# Fitting a nanobody to a strand and helix on a Bradyrhizobium cupin

An exposed strand edge offers backbone hydrogen bonds, but only to a partner that lines up with it. When a helix carrying both acidic and basic side chains lies next door, a binder must also negotiate mixed charges and the greasy patches between them. That is the problem at this site on a cupin domain-containing protein from an unclassified Bradyrhizobium. All structures and binding effects described here are computed, not measured.

Target sequence, possibly one domain of the protein: MMLLSQISCSKHTSPDMADQPRDIGPEEARTKGVSIEHNEMPNGEFRFRLKHDDGTAYIRTEATDSGGWQKSHYHRNVRETYIVQRGKMALAELVEGALKIRIFGPNEICTTEPNVSHNVYMYRNSVIHTVKHGEAGDSADRHSNPLLDEKTAHLDESDITRLETK

Starting nanobody: EVQLAESGGGLVEPGGSLRLSCAASGRTSSIAIMGWGRQAPGKQRELVATIFDDGTTRYVDSVKGRFTISRDNAKNTVYLQMNSLKPEDTAVYYCNALVDLGENWYLESWGQGTQVTVSS

Modelled complex:
Amino acid sequence: MMLLSQISCSKHTSPDMADQPRDIGPEEARTKGVSIEHNEMPNGEFRFRLKHDDGTAYIRTEATDSGGWQKSHYHRNVRETYIVQRGKMALAELVEGALKIRIFGPNEICTTEPNVSHNVYMYRNSVIHTVKHGEAGDSADRHSNPLLDEKTAHLDESDITRLETK
Amino acid sequence: EVQLAESGGGLVEPGGSLRLSCAASGRTSSIAIMGWGRQAPGKQRELVATIFDDGTTRYVDSVKGRFTISRDNAKNTVYLQMNSLKPEDTAVYYCNALVDLGENWYLESWGQGTQVTVSS
């Protein structure tokens, strides 16, 4: 565009422009490894993501009217922190072969550890934030765990709610 | 620190019946769910039936109408009545519990298992 003959872009490099943020377009963001990926998932959840190529991310997840389980997995390096914005979620982990479940709502936070298999149940109409952080990973960092899926698949929201009711 | 002890397994002919028992001991007031799973040779363990504190029951489709889970709160014992048994019901049957650890944390516990063999 303006290789050697033009100074037309100097205004965003000028020191007197330093008080204002400079917009970064999608292509420049990609050169820094940053992208946006928004999906409606096969289970119907909406996921709005800001991602980096190193495997870190922020994800807003909006549950369906029926809620449901996601898919079980673990990471070798990355940690995942879950924050409930609205509603509730259950976090299921496989710890030394045993199913461990925690149910939590707004103002409660949980972080998964590397190499610990986990799955998430989202209560109907819930909203959660997920932050993938810690040591950087790549696409080979995430591994599925069908055994944990099998242990959780039969538990629906009424079953999980009964755990809370004594 | 919940211990689960199964009994009542054995050899039975097709069409027959068996009643499995699972006695819980230790911190039994912490048990939120009890249930039965089974593992056939060469297969993964699968849940078969569950019973909640409020008496609600759940069954997998392959046993609905044939198996009944029940509980005796005074004895901390859960039963699995198995009727119309088929050769494909042959497995080790395990009692399980989901134990309340407090603060909405729950941990699964399993018994040692009891063999059920359905054969003519």

Residues are numbered sequentially along each chain, without an antibody numbering scheme. In the starting model, the binder's CDR3 loop runs along the target strand from Leu99 to Ile103, while CDR2 faces the helix bearing the target's Asp159, Arg162 and Leu163. Every mutation is in the binder, and each candidate is compared with the parent sequence, the best design up to that point.

## The charged face of the helix

R58K+D100E is predicted to bind more tightly. The binder's Arg58 hydrogen-bonds to the target's Ser158 and forms a salt bridge with Asp159, but sits near the like charge of Arg162. Lys58 avoids that clash, bridges both Asp156 and Asp159, and hydrogen-bonds to the His154 backbone. At binder position 100, glutamate gives up aspartate's salt bridge to the target's Lys166 and finds no lasting partner. Lysine looks the likelier source of the gain, though the pairing leaves that unproven. Both mutations enter the parent sequence.

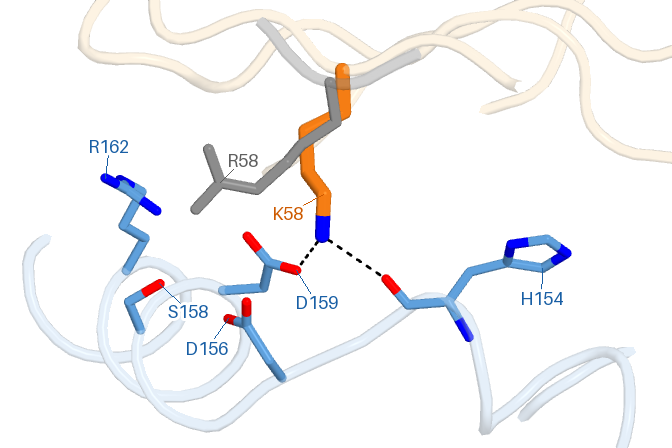
R58K with the old side chain in gray, the new one in orange, and target residues His154, Asp156, Ser158, Asp159 and Arg162 in blue. These views use one predicted model apiece and draw its polar contacts as dashes; the text goes by what most predictions agree on, which may be fewer bonds.

## Between the strand and the helix

Y106Q is predicted to be severely damaging. The binder's Tyr106 pairs its backbone with the target's Ile101, packs against Ile101, Ile103 and Leu163, and hydrogen-bonds to the Leu163 backbone. With glutamine, the model finds no reliable binding arrangement. A flexible amide is probably a poor substitute for a broad ring among these hydrocarbon side chains.

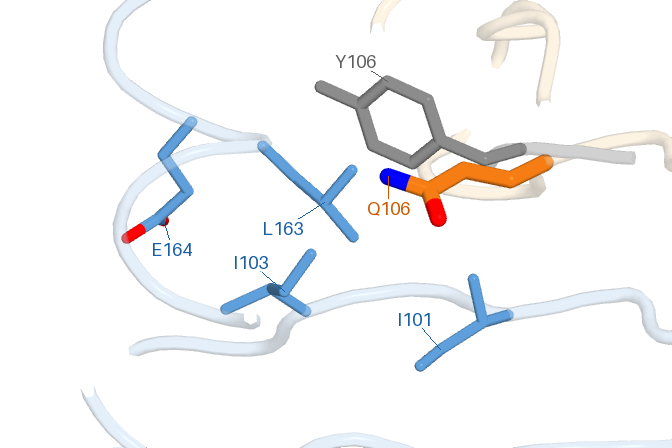
Y106Q laid onto the parent's pose, with target Ile101, Ile103, Leu163 and Glu164.

For A32L+I33F, the prediction is much weaker binding. In CDR1, Ala32 only grazes the target's Leu163 and Lys166, while Ile33 rests against Leu163. The enlarged pair cannot be placed with confidence. Crowding against the helix is plausible, but either mutation could be responsible.

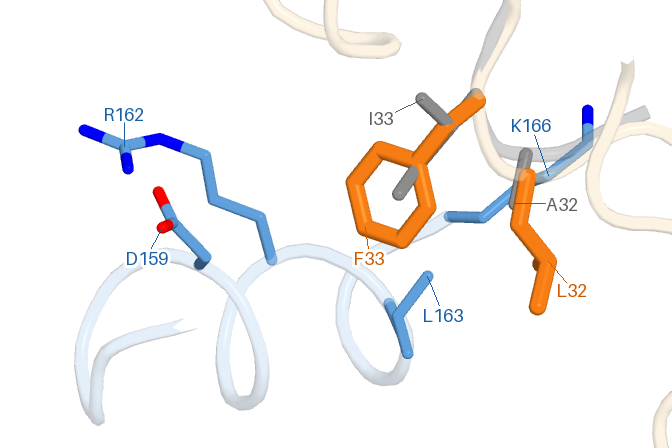
A32L+I33F laid onto the parent's pose, with target Asp159, Arg162, Leu163 and Lys166.

L98G is predicted to weaken binding sharply. The binder's Leu98, at the base of CDR3, contacts the target's Ile101 and Leu163, and the glycine variant has no dependable docking geometry. Removing the side chain likely leaves a hydrophobic gap and may also loosen the loop.

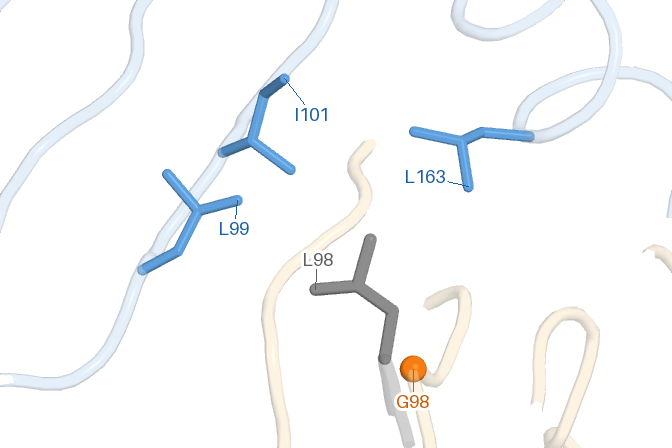
L98G laid onto the parent's pose, with target Leu99, Ile101 and Leu163.

## Along the strand edge

With L107V, the nanobody is predicted to bind more weakly. Its Leu107 lies against the target's Lys100, whose long hydrocarbon stem offers a nonpolar surface. Valine merely brushes Ala98, Leu99 and Lys100, and the binder's Leu98 and Tyr106 lose some packing too. The shorter side chain seems to lack the reach.

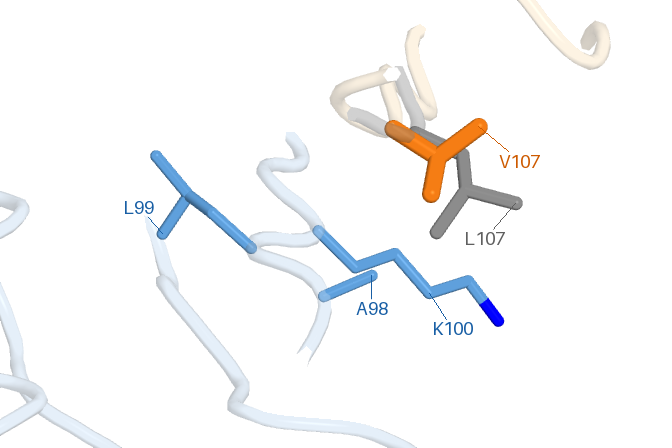
L107V beside target Ala98, Leu99 and Lys100.

F52L+N104G is predicted to be damaging. In CDR2, Phe52 covers the target's Asp159 and Arg162, whereas leucine retains only Arg162. In CDR3, Asn104 pairs its backbone with the target's Ile103, but Gly104 pairs with Ile101 as the binder shifts. Reduced helix coverage and the altered strand alignment could each contribute.

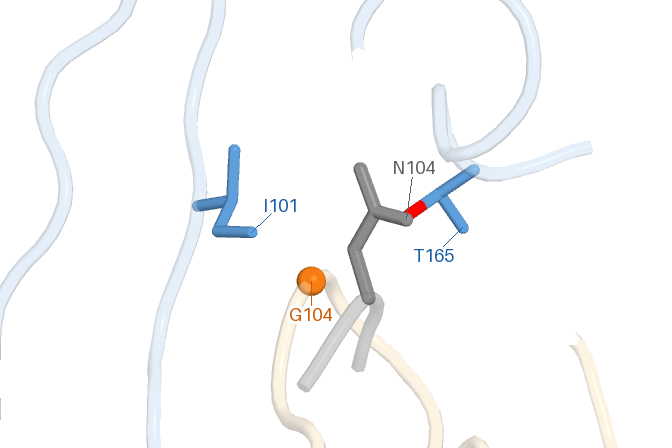
N104G with the old binder laid onto the new pose, beside target Ile101 and Thr165.

Y106I+E108M is predicted to bind far more weakly. Besides removing the Tyr106 ring, it replaces the binder's Glu108, which hydrogen-bonds to the target's Leu99 backbone, packs against Ala98 and Leu99, and forms a salt bridge with Lys151. Methionine cannot supply that charge. No credible pose emerges, and the two losses cannot be separated.

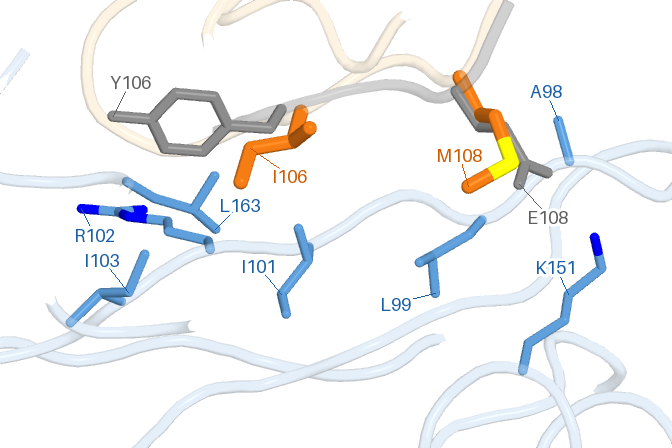
Y106I+E108M laid onto the parent's pose, with target Ala98, Leu99, Ile101, Arg102, Ile103, Lys151 and Leu163.

## The target's tail and the strand's side chains

D53S is predicted to be advantageous. Asp53 in CDR2 leans on the target's terminal Lys166 and forms a salt bridge with it; serine instead hydrogen-bonds to the Thr165 backbone. A charge pair with a potentially mobile chain end may be worth little, and a small neutral group costs less to strip of water. Ser53 joins the parent sequence.

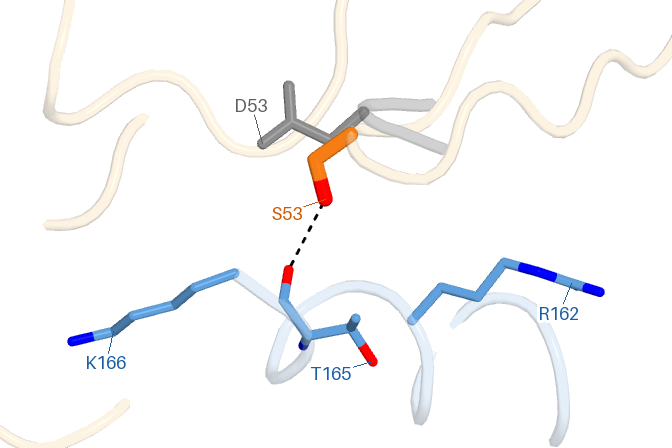
D53S near target Arg162, Thr165 and Lys166.

The prediction for W105M is tighter binding. The binder's Trp105 spreads across the target's Glu93, Lys100, Ile101, Arg102 and Cys110, while methionine touches just Lys100 and Arg102. Elsewhere, the binder's Glu100 and Glu103 engage the target's Thr165, Ser53 loses its bond there, and framework Leu47 meets His154. A slimmer, flexible side chain may let the loop settle differently, even though it covers less itself. Met105 is carried forward.

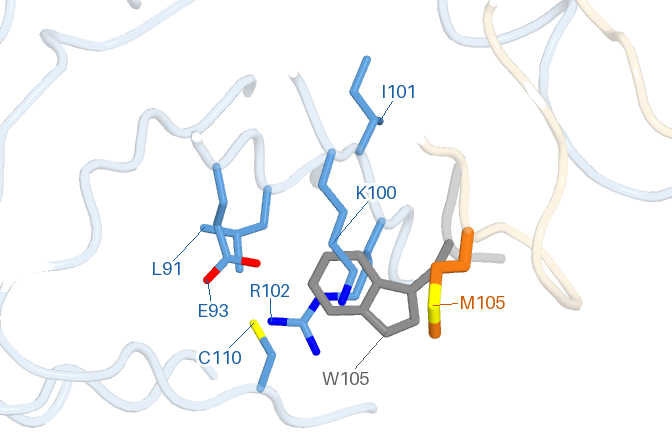
W105M among target Leu91, Glu93, Lys100, Ile101, Arg102 and Cys110.

## CDR3 and its footing

L107E is predicted to be strongly damaging. Glutamate still lies against the target's Lys100, as leucine does, but forms no salt bridge with it. The binder's Glu100, Glu103 and Asn104 lose contacts with the target's Thr165, although Glu100 picks up Lys166. The likely lesson is that a lysine used as a packing surface need not welcome an acid.

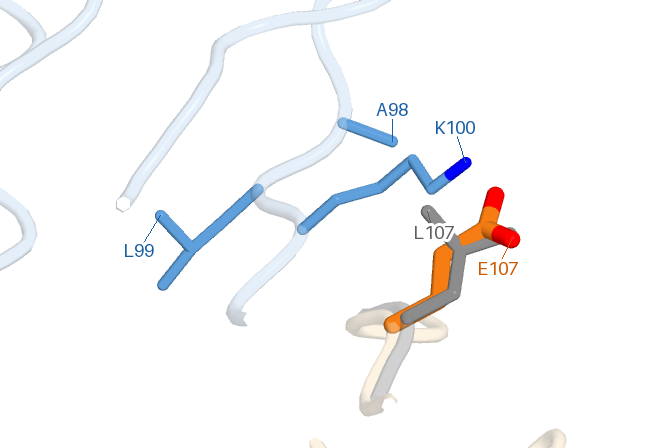
L107E beside target Ala98, Leu99 and Lys100.

Y106F is predicted to be tolerated, with essentially no change in binding. Phenylalanine keeps the backbone pairing with the target's Ile101 and the packing against Leu163, losing the hydrogen bond to the Leu163 backbone. Set beside the glutamine result, this suggests that the ring matters more than its hydroxyl. The parent sequence keeps tyrosine.

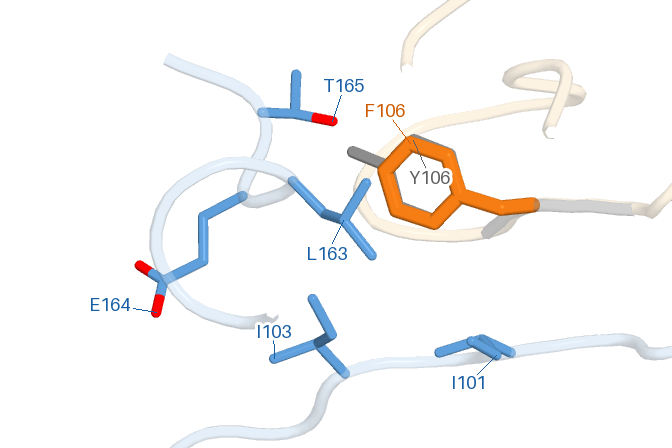
Y106F among target Ile101, Ile103, Leu163, Glu164 and Thr165.

Binding is predicted to be much weaker with L98Y+L107Y. The binder's Leu98 sits on the target's Leu163, but Tyr98 lies against Leu99, His154 and Leu155, hydrogen-bonding to His154 and the Lys151 backbone. Tyr107 loses leucine's hold on Lys100. The strand pairing slips, with binder Asn104 now opposite the target's Ile101 and Tyr106 opposite Leu99. The new contacts apparently cannot make up for this displacement.

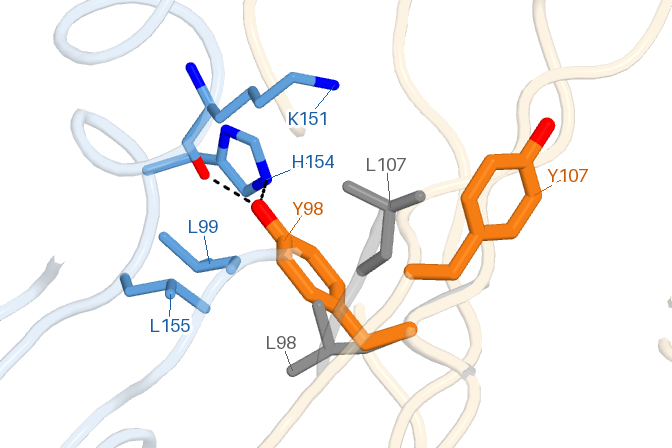
L98Y+L107Y with the old binder laid onto the new pose, beside target Leu99, Lys151, His154 and Leu155.

L98E+N104K is predicted to be highly damaging. It puts a charge where the binder's Leu98 meets the target's Leu163, and replaces Asn104, which now hydrogen-bonds with both Ile103 and Thr165 of the target. The model gives no trustworthy complex. Burying glutamate against leucine would be costly, though the lysine could hurt as well.

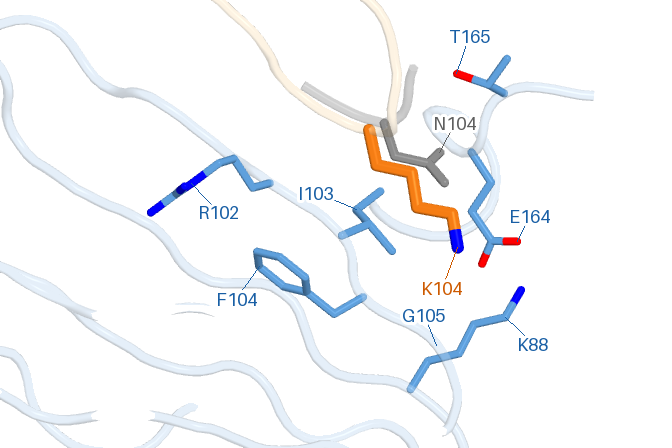
N104K laid onto the parent's pose, with target Lys88, Arg102, Ile103, Phe104, Gly105, Glu164 and Thr165.

## CDR2 and CDR3 across the site

D54N+N104Y is predicted to bind much more weakly. Neutralizing the binder's Asp54 reduces its salt bridge with the target's Arg162 to a glancing contact. Tyr104 leaves the target's Ile103 and Thr165, pairing with Ile101 and resting on Arg102 as the strand slips again. Either the lost charge or the bulky ring could account for the drop.

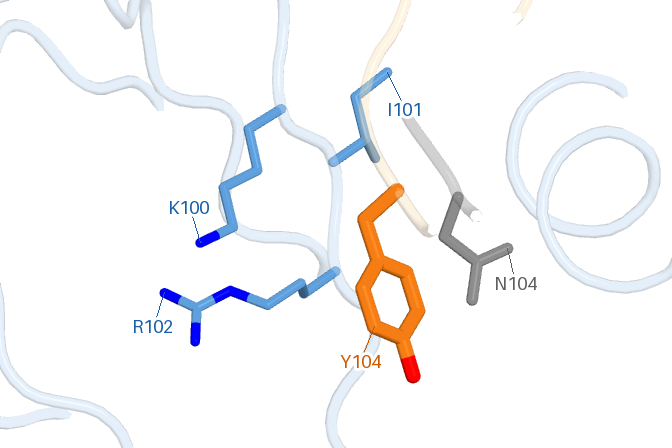
N104Y with the old binder laid onto the new pose, beside target Lys100, Ile101 and Arg102.

For K58N, the predicted damage is large. The binder's Lys58 reaches the target's Asp156, Asp159 and His154 backbone, while the asparagine variant has no convincing bound pose. Shorter and uncharged, asparagine cannot form those salt bridges, which suggests that they anchor this side of the interface.

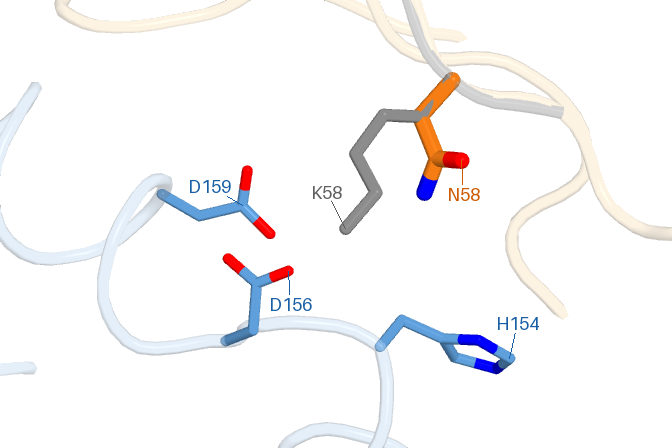
K58N laid onto the parent's pose, with target His154, Asp156 and Asp159.

F52Y is predicted to weaken binding. Tyrosine preserves the binder's packing against the target's Asp159 and Arg162 and adds a hydrogen bond to Asp159. Meanwhile, CDR3 loses contacts with the target's Thr165. The local contacts do not explain the decline, but they show that an extra hydrogen bond is no guarantee of a gain.

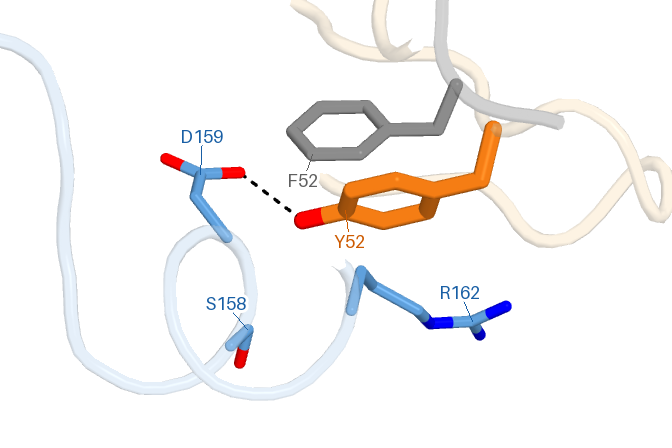
F52Y beside target Ser158, Asp159 and Arg162.

K58R+E103D is predicted to be damaging. Arginine keeps lysine's salt bridges to the target's Asp156 and Asp159, but drops the His154 bond and again approaches the positive Arg162. The binder's Glu103 rests on the target's Thr165, whereas the shorter aspartate only skims Arg102, and neighboring bonds to Thr165 disappear. This fits a preference for lysine at 58 without isolating it.

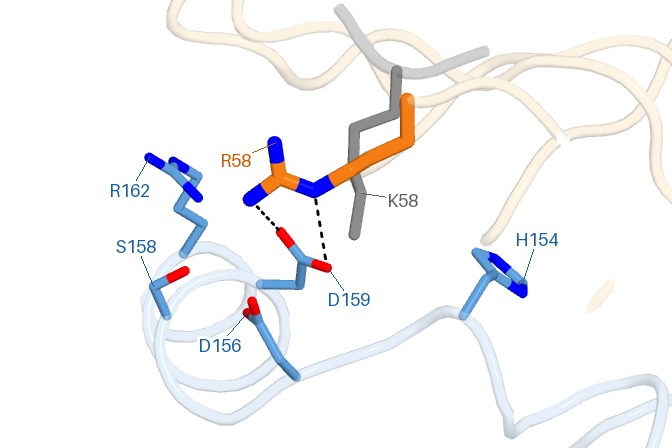
K58R among target His154, Asp156, Ser158, Asp159 and Arg162.

With L107Q, binding is predicted to be far weaker. Glutamine gives up the binder's packing against the target's Lys100 and makes only faint contact with Gly97 and Ala98. Together with the valine and glutamate results, this suggests that the position needs both leucine's reach and its nonpolar tip.

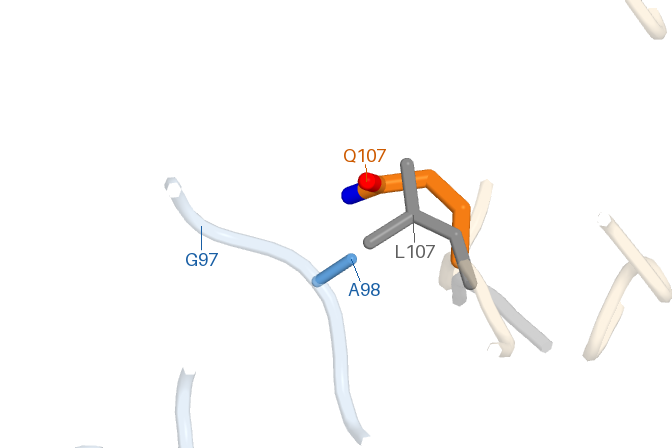
L107Q with the old binder laid onto the new pose, beside target Gly97 and Ala98.

## What this target wants from a binder

The best design carries D53S+R58K+D100E+W105M. It has a confidently modelled interface and is predicted to bind much more tightly than the starting nanobody.

Final sequence: EVQLAESGGGLVEPGGSLRLSCAASGRTSSIAIMGWGRQAPGKQRELVATIFSDGTTKYVDSVKGRFTISRDNAKNTVYLQMNSLKPEDTAVYYCNALVELGENMYLESWGQGTQVTVSS

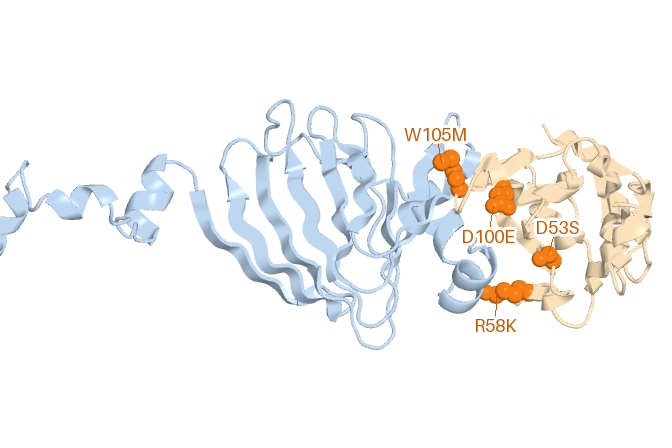
The final complex, with the target in pale blue, the binder in pale orange, and side chains that differ from the start as orange spheres.

Along the strand, the predictions favor a CDR3 whose Asn104, Tyr106 and Glu108 pair with the backbones of the target's Ile103, Ile101 and Leu99. Binder position 106 wants an aromatic ring, with the hydroxyl optional, and joins Leu98 and Ile33 around the target's Leu163. Leucine at 107 and methionine at 105 suit the stems of the target's Lys100 and Arg102.

On the helix, they favor lysine at binder position 58 facing the target's Asp156 and Asp159, phenylalanine at 52, and serine over aspartate at 53. The binder's Asp54 and Glu108 supply salt bridges to the target's Arg162 and Lys151, although neither was changed alone.

The changes they disfavor include removing the side chain at binder position 98, the ring at 106 or the charge at 58, making 107 shorter or polar, and enlarging 32 and 33 together. Every candidate that slides CDR3 along the strand also fares worse, so preserving that alignment appears to be worth more than adding contacts.